# Editing an antibody Fv against ChaB

The target is the bacterial cation transport regulator ChaB: MAFQSVDHLPQDAKELPEGAQQIFMTAFNSAESDGLSESGAMQVAWSSVTAEYERSESGEWKHKPDAKADRGPLGSMQSS

The starting Fv, with heavy (H:) and light (L:) chains each numbered sequentially: VH: EVQLVQSGAEVKKPGASVKVSCKASGYTSTSPVVHWVRQAPGQGLEWIGYIIPNYGYTTYRRKFQGRVTMTADTSTSTVYMELSSLRSEDTAVYYCARERYKGEHFAYWGQGTLVTVSS VL: DVQVTQSPSSLSASVGDRVTITCRSSQSLKDFSGNDVLSWYLHKPGKAPQLLIYEGSKLESGVPDRFSGSGSGTDFTLTISSLQPEDFATYYCQQISQTLFTFGQGTKVEIK

Every structure and binding effect here is a computed prediction, not a measurement.

## 1. H:Y101F + L:S33G

H:Y101 rests against target G35, and the backbone of L:S33 hydrogen-bonds to target E38 (unprefixed residues are always the target's). What does H:Y101F + L:S33G do to affinity for ChaB?

Prediction: Leaves it about unchanged. H:F101 still meets G35, suggesting that the hydroxyl is dispensable, while L:G33 only grazes E38. The starting design remains the reference, the best so far, on which each candidate is built and against which it is judged.

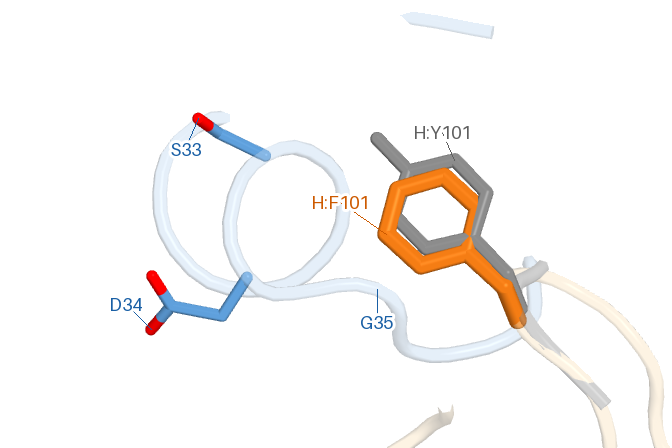
H:Y101F, with the old side chain gray, the new one orange and target S33, D34 and G35 blue. The close-ups each come from a single predicted structure, whose polar contacts are dashed; some don't hold up in repeat predictions, and the text doesn't count them.

## 2. L:D31N

L:D31, in CDR-L1, holds its negative charge close to that of E38. Is binding preserved, improved or reduced following L:D31N?

Prediction: Improved. L:N31 lies against E38. Replacing the acid with a neutral amide of similar size probably relieves repulsion. This candidate becomes the reference.

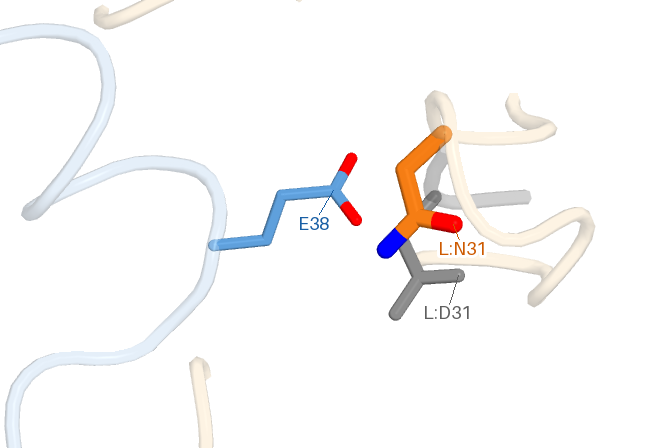
L:D31N beside target E38.

## 3. L:F32R

L:F32 contacts F3, P10 and M42, and its backbone hydrogen-bonds to E38. Does L:F32R strengthen or weaken the complex?

Prediction: Weakens it. Arginine keeps F3 and the E38 bond, and adds a hydrogen bond to the M1 backbone, but loses P10 and M42. A flexible, charged side chain likely covers this hydrophobic patch less well than a ring. The edit is dropped.

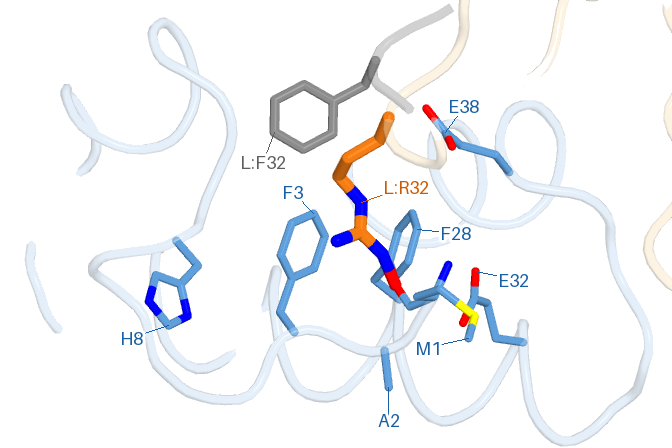
L:F32R with target M1, F3 and E38.

## 4. H:Y57L + H:Y101R

H:Y57, in CDR-H2, touches V44 and S47, while H:Y101, in CDR-H3, touches G35. What does H:Y57L + H:Y101R do to affinity?

Prediction: Raises it. H:L57 fits along the helix at Q43, V44 and S47. H:R101 keeps G35 and hydrogen-bonds to the backbone of target S33, and H:K102 gains a salt bridge to E32. Added positive charge may suit this acidic region, though neither edit is tested alone. Both enter the reference.

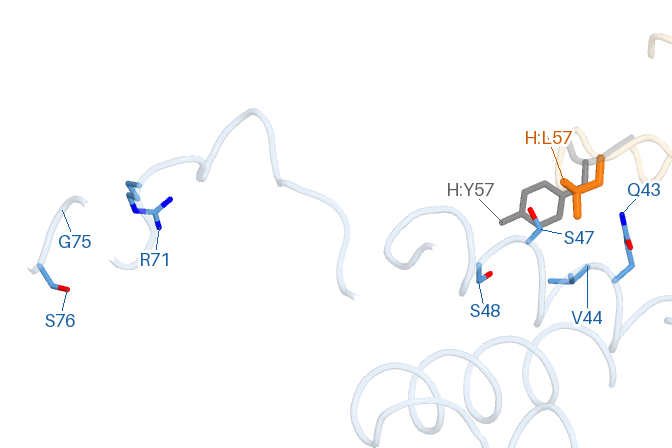
H:Y57L with target Q43, V44 and S47.

## 5. H:P32S + L:I96L

H:P32, in CDR-H1, leans on L36, and L:I96, in CDR-L3, just brushes S39. Is binding preserved, improved or reduced following H:P32S + L:I96L?

Prediction: Improved. Neither new residue makes much contact, but H:I52 now reaches G40 and Q43, and H:E99 hydrogen-bonds to S37. The benefit may be indirect, with the loops settling differently. Both edits are carried forward.

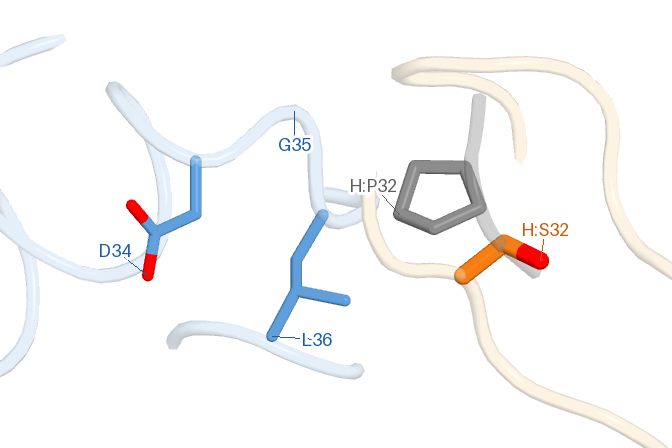
H:P32S near target D34, G35 and L36.

## 6. H:R101T + L:F32R

H:R101 now touches G35 and bonds to the D34 backbone, while L:F32 nestles among F3, L9, P10 and M42. Does H:R101T + L:F32R strengthen or weaken the complex?

Prediction: Weakens it. H:T101 loses the D34 bond, and the H:K102 salt bridge disappears. L:R32 forms its own salt bridge with E38 but gives up L9, P10 and M42. The new charge pair apparently cannot repay these losses, and the reference stands.

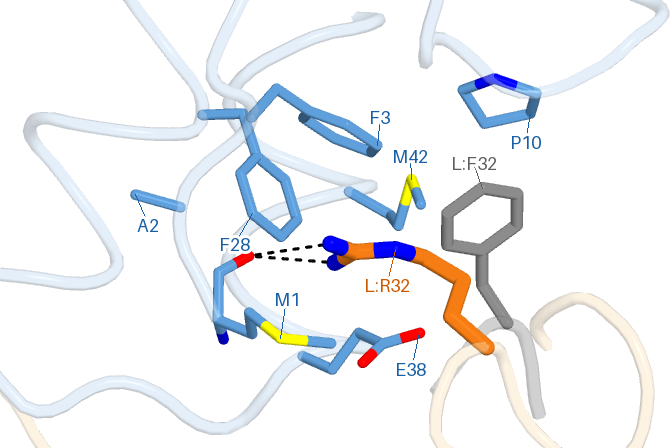
L:F32R with target F3, P10, E38 and M42.

## 7. H:K102Y + L:F32M

H:K102 makes a salt bridge to E32 and a backbone hydrogen bond to G35, and L:F32 covers the hydrophobic patch. What does H:K102Y + L:F32M do to affinity?

Prediction: Lowers it. The pose shifts, with H:Y102 meeting L36, S39 and G40 instead. L:M32 keeps F3 and M42 and reaches F28, but loses L9 and P10. The missing salt bridge or the missing ring at L:32 could be responsible. Neither edit is kept.

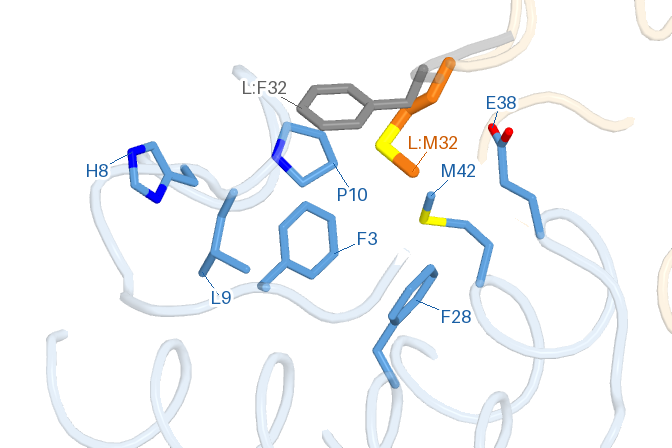
L:F32M among target F3, L9, P10, F28 and M42.

## 8. H:I52T + H:K102A

H:I52 sits against L36, G40 and Q43, and H:K102 pairs with E32. Is binding preserved, improved or reduced following H:I52T + H:K102A?

Prediction: Greatly reduced. H:T52 keeps L36 and hydrogen-bonds to Q43 but loses G40. H:A102 retains only the backbone bond to G35. Losing nonpolar contact and a salt bridge together is the likely cost. The reference is unchanged.

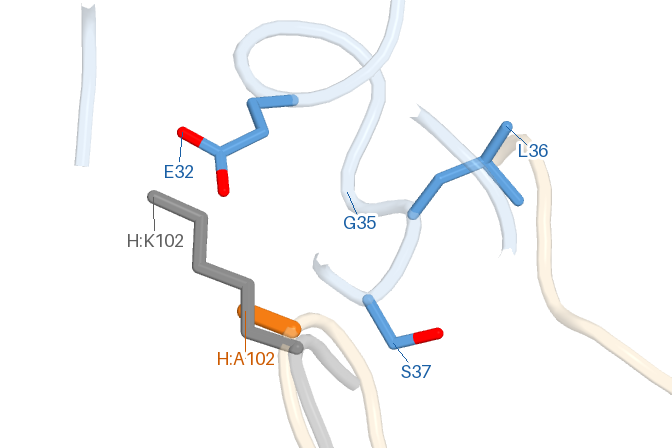
H:K102A with target E32, G35, L36 and S37.

## 9. H:T30R

H:T30, in CDR-H1, has no lasting contact with ChaB. Does H:T30R strengthen or weaken the complex?

Prediction: Does neither appreciably. H:R30 forms a salt bridge with D34, but at the rim of an interface, competition from water and the cost of fixing a flexible side chain may cancel the gain. The edit is not adopted.

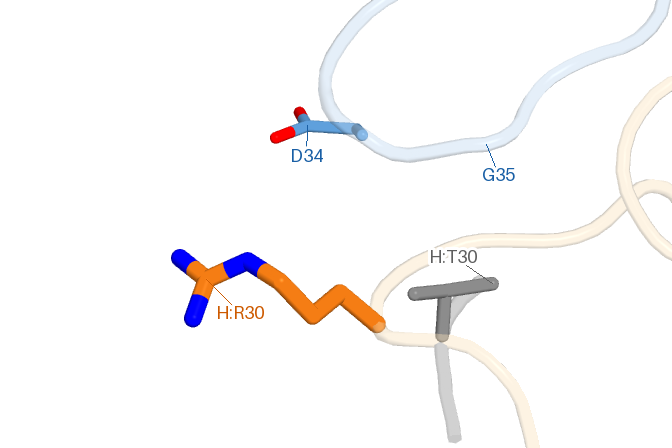
H:T30R near target D34 and G35.

## 10. H:S31D + H:G103S

H:S31 skims the loop at D34, G35 and L36, and H:G103 lightly touches S37. What does H:S31D + H:G103S do to affinity?

Prediction: Leaves it about unchanged. H:D31 contacts L36 but brings a like charge near D34, and H:S103 stays marginal. New hydrogen bonds from H:Y50 and H:T58 to Q43 may offset the repulsion. The reference stays.

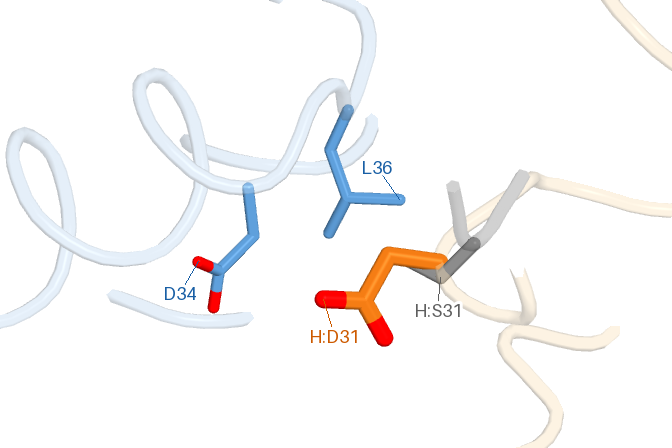
H:S31D beside target D34 and L36.

## 11. H:I52Q + L:F32Y

H:I52 contacts L36, G40 and Q43, while L:F32 contacts F3, L9, P10 and M42. Is binding preserved, improved or reduced following H:I52Q + L:F32Y?

Prediction: Greatly reduced. H:Q52 makes only glancing contacts, and L:Y32 gains M1 but loses L9 and M42. Both sites seem to prefer nonpolar groups, although their shares of the loss cannot be separated. Both edits are discarded.

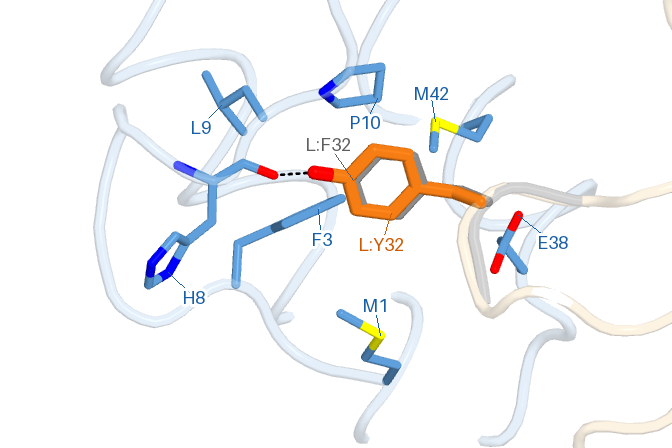
L:F32Y among target M1, F3, L9, P10 and M42.

## 12. H:K102T + L:T99Y

H:K102 holds E32 and G35, whereas L:T99, in CDR-L3, has no stable contact in the reference. Does H:K102T + L:T99Y strengthen or weaken the complex?

Prediction: Weakens it. The Fv adopts a different pose, with L:Y99 against W46, T50 and W61, and the H:T102 backbone bonded to S39. The new aromatic contacts apparently do not make up for the old arrangement. The reference is retained.

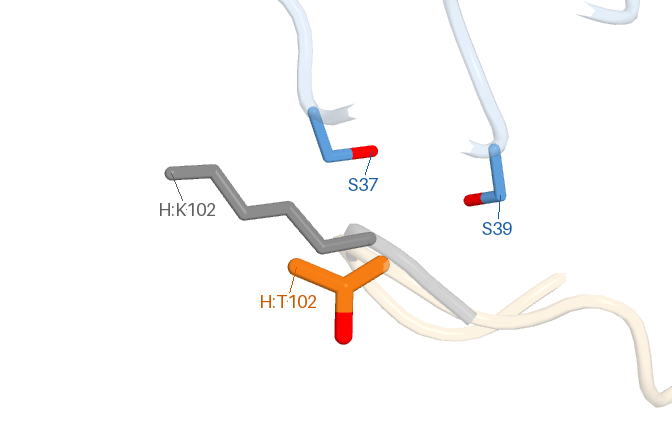
H:K102T near target S37 and S39, with the old binder laid onto the new pose.

## 13. L:F32G + L:F101N

L:F32 lies on the hydrophobic patch, and L:F101 scarcely reaches S39. What does L:F32G + L:F101N do to affinity?

Prediction: Lowers it sharply. L:G32 keeps only the backbone bond to E38, L:N101 makes no lasting contact, and H:I52 and H:T59 let go of Q43. Uncovering the patch probably hurts, and L:F101 may also support neighboring loops. Neither edit is kept.

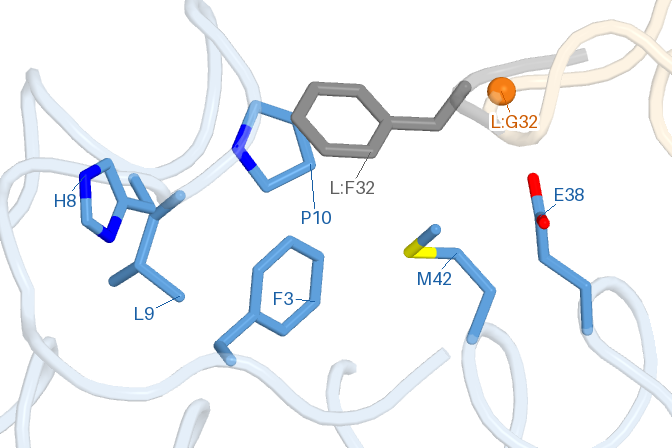
L:F32G with target F3, L9, P10, E38 and M42.

## 14. H:Y55F + L:S33D

H:Y55 touches A31, L36 and V44 and hydrogen-bonds to D34. L:S33 bonds to E38 through both backbone and side chain. Is binding preserved, improved or reduced following H:Y55F + L:S33D?

Prediction: Greatly reduced. H:F55 keeps the ring contacts but loses the D34 bond, and L:D33 places a negative charge beside E38. Lost hydroxyl bonds and added repulsion likely outweigh new hydrogen bonds nearby. The candidate is set aside.

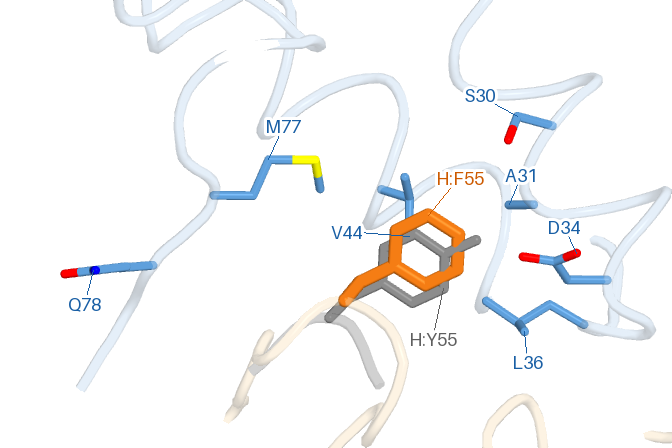
H:Y55F with target A31, D34, L36 and V44.

## 15. L:T99N

L:T99 has no consistent partner on ChaB. Does L:T99N strengthen or weaken the complex?

Prediction: Does neither appreciably. L:N99 only brushes Q43, so exchanging small polar residues here seems to matter little. The reference stays.

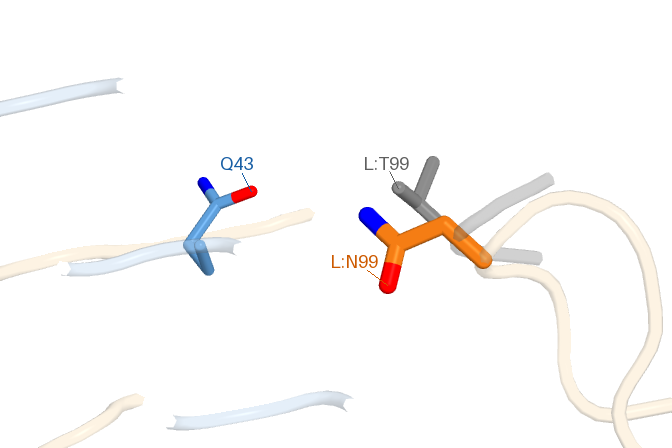
L:T99N near target Q43.

## What does ChaB want from a binder?

The best design carries H:P32S + H:Y57L + H:Y101R + L:D31N + L:I96L and is predicted to bind far better than the start.

Its sequences are: VH: EVQLVQSGAEVKKPGASVKVSCKASGYTSTSSVVHWVRQAPGQGLEWIGYIIPNYGLTTYRRKFQGRVTMTADTSTSTVYMELSSLRSEDTAVYYCARERRKGEHFAYWGQGTLVTVSS VL: DVQVTQSPSSLSASVGDRVTITCRSSQSLKNFSGNDVLSWYLHKPGKAPQLLIYEGSKLESGVPDRFSGSGSGTDFTLTISSLQPEDFATYYCQQLSQTLFTFGQGTKVEIK

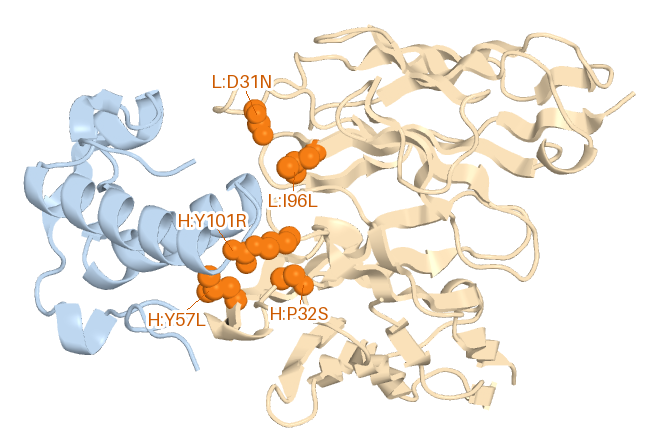
The final complex, with ChaB pale blue, the Fv pale orange and side chains that differ from the start as orange spheres.

The predictions favor nonpolar contact in two places. L:F32 covers F3, L9, P10 and M42, and every candidate replacing it fares worse, though only arginine is tested alone. H:I52, H:Y55 and H:L57 cover L36 and the helix face from G40 to S47.

Around these patches, the predictions favor neutral hydrogen-bond donors or positive charges facing ChaB's acids: L:N31 and L:S33 at E38, the H:Y55 hydroxyl at D34, H:R101 at the D34 backbone, and H:K102 at E32. H:T59, H:E99 and H:E104 complete the hydrogen-bond network.

They disfavor acids beside E38 and, on the evidence of paired edits, polar replacements for H:I52 or the loss of H:K102. An extra salt bridge at the rim brings no clear predicted gain, and one bought at the expense of hydrophobic contact looks a poor trade.